User: The target is a restriction endonuclease from Gammaproteobacteria: MSDFDPNIDPVDYEHYCAKVLRGHGWDVRTTQATGDHGVDVIASKNGRKGAIQCKRYSSPVGNKAVQEVCAGMRYIGGSFCAVVSNADYTRSAKQLAQSLGVLLLHHDELRLLEEKILN
The starting nanobody, numbered sequentially, is: QVQLVESGGGLVQAGGSLRLSCAASRRLSVFSAMAWFRQAPGKEREFVAKIRTYNDDTTYGDSVKGRFTISRDKGKNTVYLQMDSLKPEDTAVYYCAADRDAISLYEEEDYDYWGQGTQVTVSS

Here is the predicted structure of the unmutated complex.
């Protein structure tokens, strides 16, 4: 939390999220193919692999991010998916994420990712 | 199953204090936020206070700011509402609420989990 720069540009935001996850025991790979499959970060731990989309926005995150990361999870053969953002999410994004089983997180919740998957 | 159980309500004189508790059946870290709402007879449910579980950021409704404090117990699955300088206008059923998602959390529709409420009555 204290390491986060609120003026971080979007590319550095992905690396920040990856760094936090690595610090909590995740095997993490950032991807070159942004936008095609909706996966910015692929994270693995204890036999679980997931797709993560990192959104550094000034306004609430909408349905598109949820749809994209869900599709990305299926593309990589993962067992979970999440959107991570500095911003809030719209109510419709929450509803869609609940229907599709997508986690919606603030980047300060990344340290709790494993617990959130299991609960 | 998520269950939230409020306690600590009762009758108190104006100017007095009361502390409400909300016990959750899950670790608080499962939720992104926990909150208190209240509903007076014939009125809509009103946002009182929230706490973000991952950084302890707190937010208060204008009518209670400076008088009420939301907090949580780091060793228990419990959230508190300390209510000081109580007024008759604070008379209401107080509800504990929780949500798993990082969304705007000022409206009752933003919260998926609710307790059954505890009555607070402030007499003059």
């Amino acid at each position: 939390m204290s390491d986060f720069d609120p003026n971080i540009d979007p590319v550095d935001y992905e690396h920040y999220c990856a760094k936090v996850l690595r610090g909590h025991g995740w095997d993490v790979r950032t991807t070159q193919a942004t936008g095609d499959h909706g996966v910015d970060v692929i994270a693995s731990k204890n036999g679980r692999k997931g797709a993560i989309q990192c959104k550094r926005y000034s306004s609430p995150v909408g349905n598109k991010a949820v749809q994209e990361v869900c599709a990305g999870m299926r593309y990589i053969g993962g067992s979970f998916c999440a959107v991570v953002s500095n911003a809030d999410y719209t109510r419709s994004a929450k509803q869609l994420a609940q229907s599709l089983g997508v986690l919606l997180l603030h980047h300060d919740e990344l340290r709790l990712l494993e617990e959130k998957i299991l609960n | 199953q998520v269950q939230l159980v409020e306690s600590g309500g009762g009758l108190v004189q104006a100017g007095g204090s009361l502390r409400l508790s909300c016990a959750a059946s899950r670790r608080l870290s499962v939720f992104s936020a926990m909150a208190w709402f209240r509903q007076a007879p014939g009125k809509e449910r009103e946002f009182v206070a929230k706490i973000r579980t991952y950084n302890d950021d707190t937010t208060y409704g204008d009518s209670v700011k400076g008088r009420f404090t939301i907090s949580r117990d780091k060793g228990k699955n419990t959230v508190y509402l300390q209510m000081d300088s109580l007024k008759p206008e604070d008379t209401a059923v107080y509800y504990c609420a929780a949500d798993r998602d990082a969304i705007s959390l000022y409206e009752e529709e933003d919260y998926d989990y609710w307790g059954q409420g505890t009555q607070v009555t402030v007499s003059s």

Reply: All structures and outcomes here are computed, not measured.

User: Does the A102I design gain or lose affinity?

Reply: It loses predicted affinity. The binder's Ala102, in CDR3, rests against target Tyr89, and their backbones share a hydrogen bond. Isoleucine yields no reliable pose, perhaps because its bulk prevents that close approach. The starting sequence remains the parent.

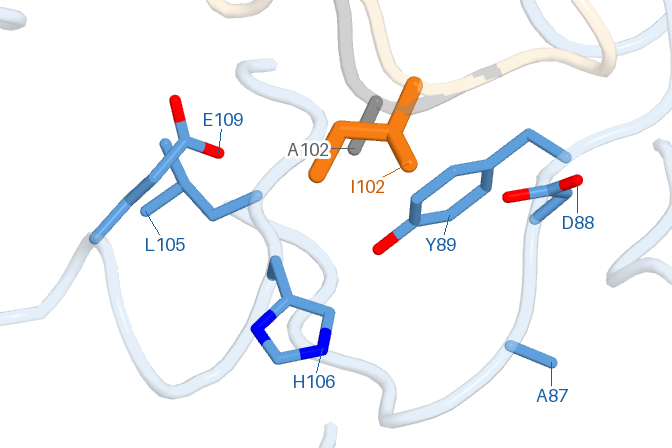
A102I near target Asp88, Tyr89 and His106, with the old side chain gray, the new one orange and target residues blue. Each close-up shows one of several predicted models, with close polar atoms joined by dashes; the description keeps to bonds found in a majority of the models.

User: Would V30I help or hurt?

Reply: It is predicted to help, and becomes the parent. In CDR1, Val30 touches target Asn119 and makes a backbone hydrogen bond to Lys116. Isoleucine only grazes target Glu115 and Lys116 in this model, so the contacts don't explain the gain.

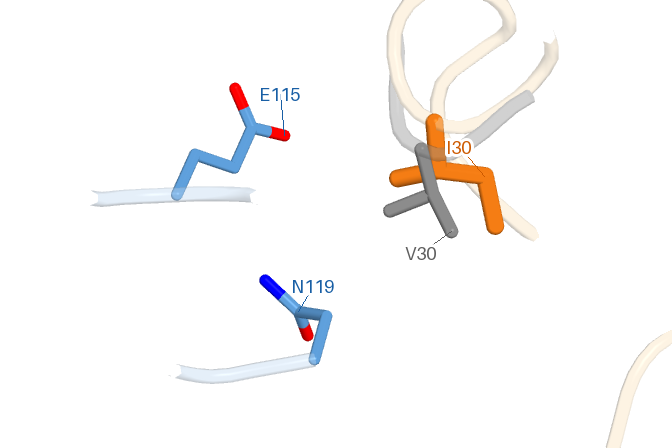
V30I beside target Glu115 and Asn119.

User: Classify the effect of D101F on binding.

Reply: Increased, by prediction, and the swap is kept. In CDR3, Asp101 lies against target Lys94 alone, while phenylalanine also reaches Gln98 and Leu104. The ring probably buries nonpolar surface that a short, charged side chain cannot cover.

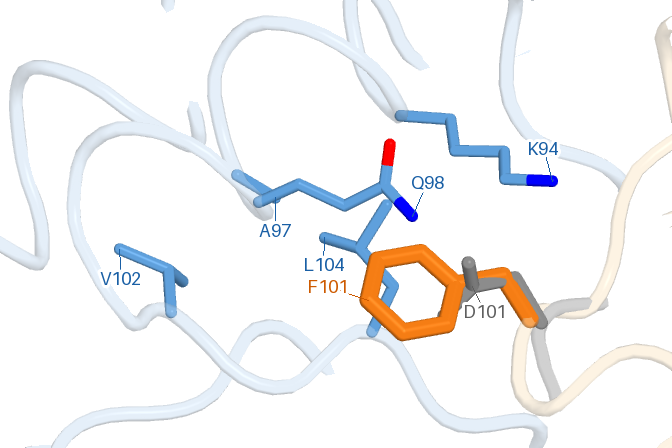
D101F among target Lys94, Gln98 and Leu104.

User: Which direction does binding move with D112N?

Reply: Sharply downward in the model. The binder's Asp112, in CDR3, forms a salt bridge with target Lys94 and a hydrogen bond with Gln98. Asparagine hardly touches either, and the backbone bond between binder Ala102 and target Tyr89 also disappears. Since the two side chains are similar in shape, the charge seems to matter.

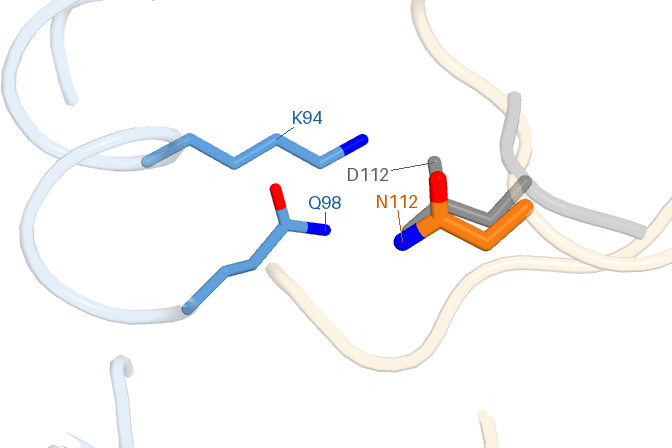
D112N facing target Lys94 and Gln98.

User: Does D99T+R100K+A102T gain or lose affinity?

Reply: Neither; predicted affinity is about the same, so the parent stays. Within CDR3, Thr99 gives up a salt bridge to target Lys94, and Lys100 loses a hydrogen bond to the backbone of target Asn119. Thr102 preserves both interactions with target Tyr89, while binder Glu107 comes to rest against target Arg91. Gains may be offsetting losses.

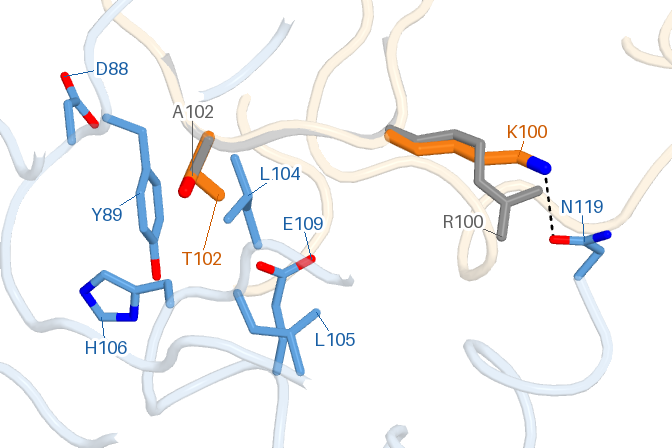
A102T and R100K near target Tyr89, Leu104 and Asn119.

User: Would I30A help or hurt the interaction?

Reply: Hurt, the prediction says. As modelled in the current parent, Ile30 lies against target Glu115 and Asn119, whereas alanine merely brushes Glu115 and Lys116. The binder's Ser29 gains a backbone hydrogen bond to target Lys116 but loses its packing against Leu112. Isoleucine beats both valine and alanine, suggesting that nonpolar bulk helps seat CDR1.

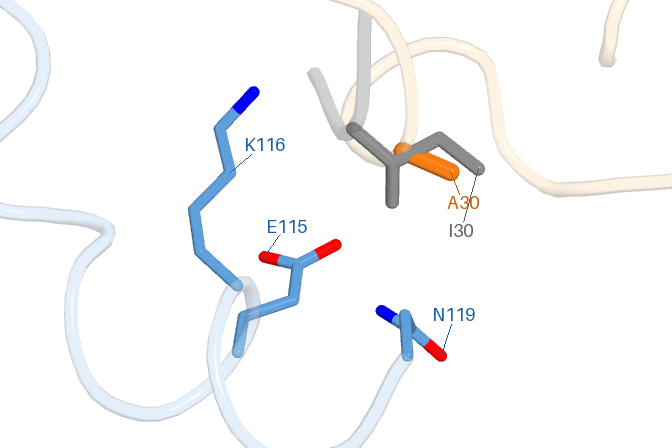
I30A beside target Glu115, Lys116 and Asn119.

User: Is binding increased, decreased or unchanged with Y54M?

Reply: Predicted binding is greatly decreased. Tyr54, in CDR2, spreads across target His106, Asp108 and Glu109. Methionine keeps the first two but loses Glu109. A flexible chain probably fits this polar patch less well than a broad ring with a hydroxyl.

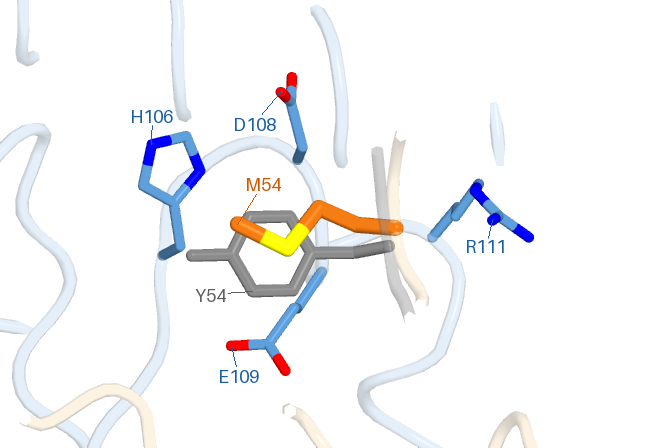
Y54M against target His106, Asp108, Glu109 and Arg111.

User: Which way does binding move with R100K alone?

Reply: Nowhere; it stays roughly flat in the model, and the swap is not kept. The binder's Arg100 donates a hydrogen bond to the backbone of target Asn119, while lysine only skims Leu104, Lys116 and Asn119. That bond appears dispensable, at least when the positive charge remains.

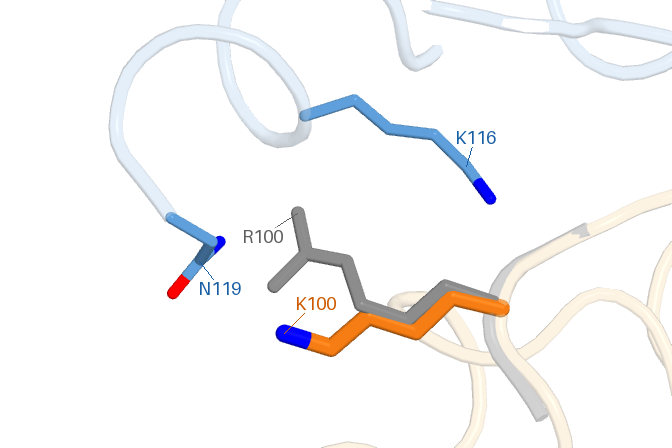
R100K near target Lys116 and Asn119.

User: Tell me whether D99L gains or loses affinity.

Reply: It loses a great deal of predicted affinity. Leucine cannot form the salt bridge from binder Asp99 to target Lys94. Yet threonine also lost that bridge in a design that held level. Either its companion swaps compensated, or a larger, wholly nonpolar side chain is especially unwelcome beside this lysine.

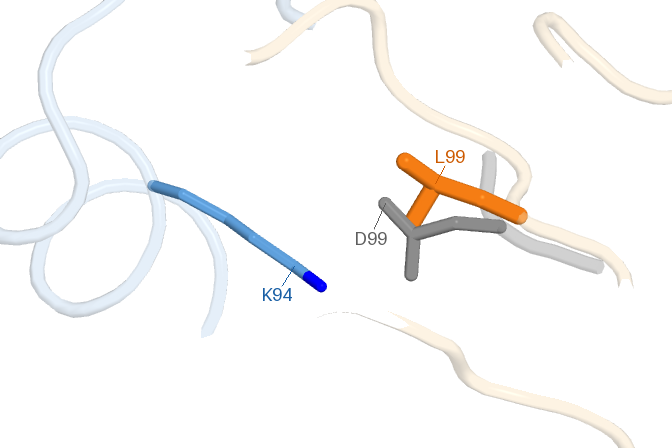
D99L facing target Lys94.

User: Would E107L+E109H+D110Y help or hurt?

Reply: It is expected to hurt badly. In the parent's CDR3, Glu109 and Asp110 form salt bridges with target Arg91, which Glu107 grazes, and Asp110 adds a backbone hydrogen bond to target Lys94. The new design has no dependable pose. Removing acids opposite a basic helix is a plausible cause, though no single swap can be blamed.

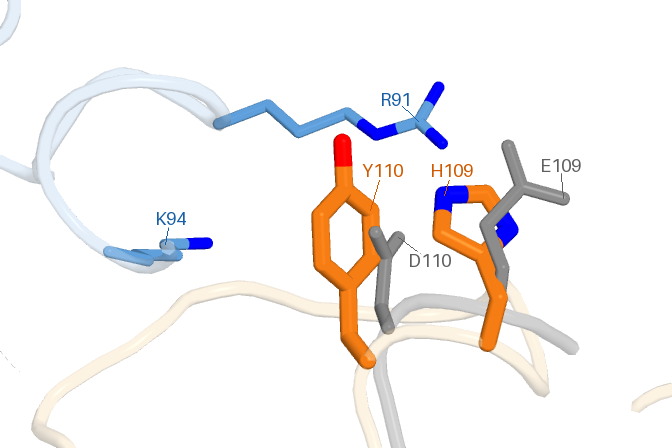
D110Y and E109H beside target Arg91 and Lys94.

User: How would you classify the effect of F101I?

Reply: Essentially unchanged in the prediction, so the parent keeps Phe101. Isoleucine still meets target Lys94 and Leu104 but drops Gln98, and binder Ala102 stops packing against target Tyr89. Nonpolar contact reaching Leu104 may matter more than an aromatic ring.

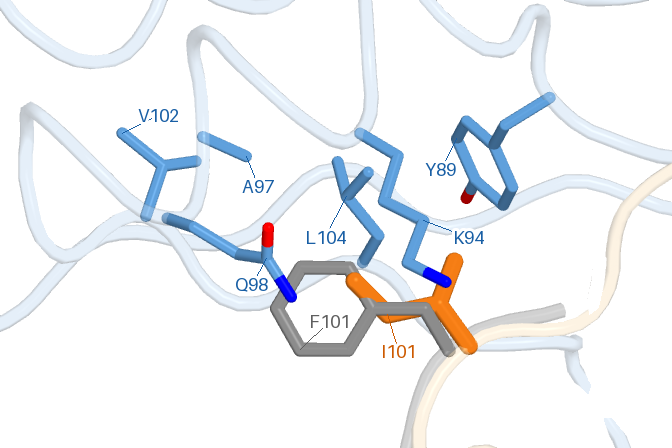
F101I among target Tyr89, Lys94, Gln98 and Leu104.

User: Where does binding go with I30V+D99T+I103Y?

Reply: Steeply downward, by prediction. These swaps shorten binder Ile30, remove the charge of Asp99 opposite target Lys94, and put a large ring where binder Ile103 nestles against target Tyr89 and Lys94. Crowding is possible, but no trustworthy pose emerges and the effects cannot be separated.

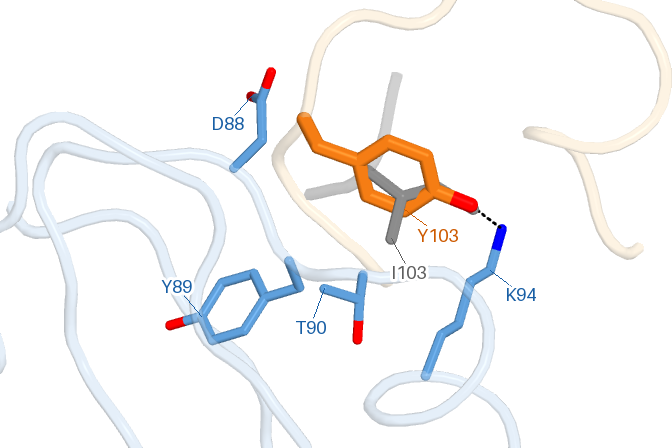
I103Y near target Tyr89, Thr90 and Lys94.

User: Does F101Y+I103P+L105V gain or lose affinity?

Reply: It loses heavily in the prediction, with no convincing pose. In the parent, Phe101 and Ile103 both press against target Lys94, while Leu105 makes no consistent contact. The added hydroxyl, the rigid proline or a reshaped CDR3 could each contribute.

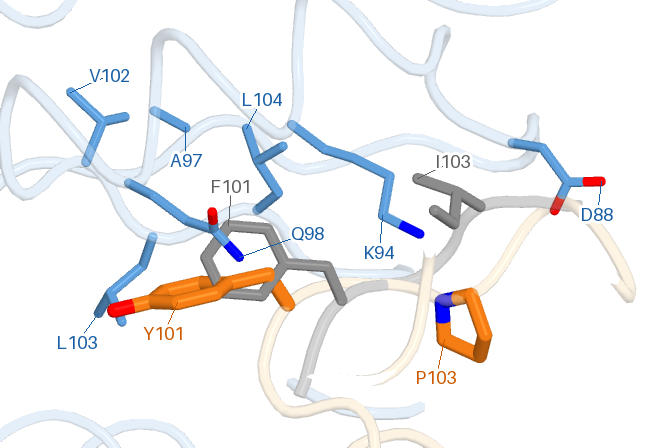
F101Y and I103P around target Lys94, Gln98 and Leu104.

User: Would I103P alone help or hurt?

Reply: Hurt severely, according to the model. Binder Ile103 sits against target Tyr89 and Lys94, and with proline the complex cannot be placed reliably. Proline shortens the side chain and restricts the backbone, which may distort the loop. This swap could by itself account for the previous design's fall.

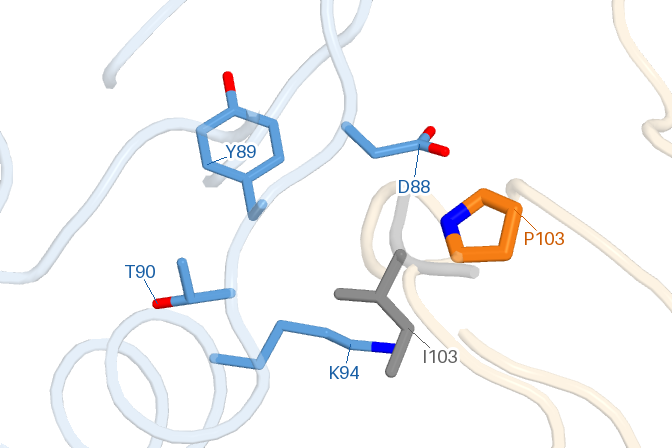
I103P beside target Tyr89, Thr90 and Lys94.

User: Classify the effect of R26A+S29T+R100K.

Reply: Predicted binding is increased, and this design becomes the parent. Ala26, in CDR1, and Lys100 each give up an arginine's hydrogen bond to target Asn119. Binder Thr29, like serine, touches target Leu112 and hydrogen-bonds to Glu115. These contacts don't explain the gain. R100K alone was neutral, which points toward the CDR1 swaps or the combination.

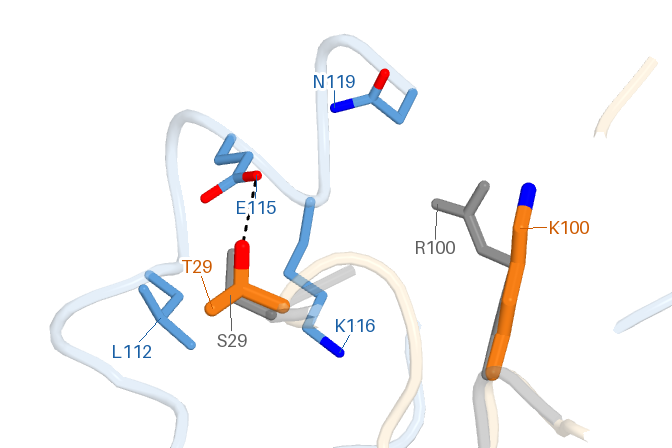
S29T and R100K near target Leu112, Glu115, Lys116 and Asn119.

User: Which direction does binding move with A26R+D99L+A102T?

Reply: Far downward in the prediction. Binder Arg26 regains its bond to target Asn119, but Leu99 loses the bridge to target Lys94, and Thr102 trades target Tyr89 for a hydrogen bond to Asp88. Although binder Phe101 picks up target Leu103, Ile30 loses its hold on target Lys116 and Asn119, and Tyr54 its backbone bond to target Arg111. D99L, damaging alone, is the likeliest cause.

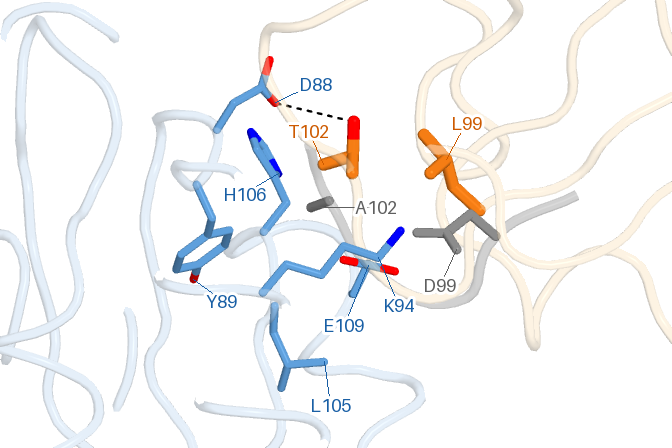
A102T and D99L near target Asp88, Tyr89 and Lys94.

User: Which design is best overall?

Reply: R26A+S29T+V30I+R100K+D101F is predicted to bind far better than the start, with moderate confidence in its interface: QVQLVESGGGLVQAGGSLRLSCAASARLTIFSAMAWFRQAPGKEREFVAKIRTYNDDTTYGDSVKGRFTISRDKGKNTVYLQMDSLKPEDTAVYYCAADKFAISLYEEEDYDYWGQGTQVTVSS

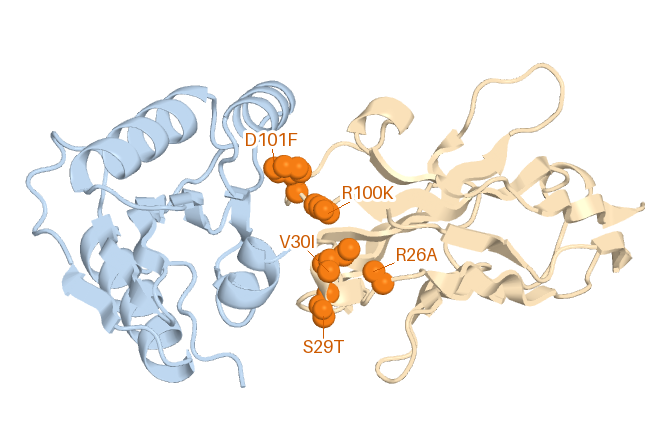
The final complex, with the target pale blue, the binder pale orange and side chains that differ from the start as orange spheres.

User: What does this target want from a binder?

Reply: The predictions favor an acidic CDR3 facing the target's basic helix, with binder Asp99 and Asp112 paired to target Lys94, and probably acids at 109 and 110 near target Arg91. They also favor nonpolar packing: phenylalanine or isoleucine at binder position 101 toward target Leu104, and a small residue at 102 with isoleucine at 103 against target Tyr89.

Elsewhere, they prefer binder Tyr54 over target His106, Asp108 and Glu109, and Ile30 by the target's C-terminal end. The binder's Ala26, Thr29 and Lys100 are favored only as a set, and its Arg52 bridges to target Asp88 but is untested.

The predictions argue against neutralizing binder Asp112 or stripping the nearby acids together, and against alanine at 30, methionine at 54, leucine at 99, isoleucine at 102 and proline at 103.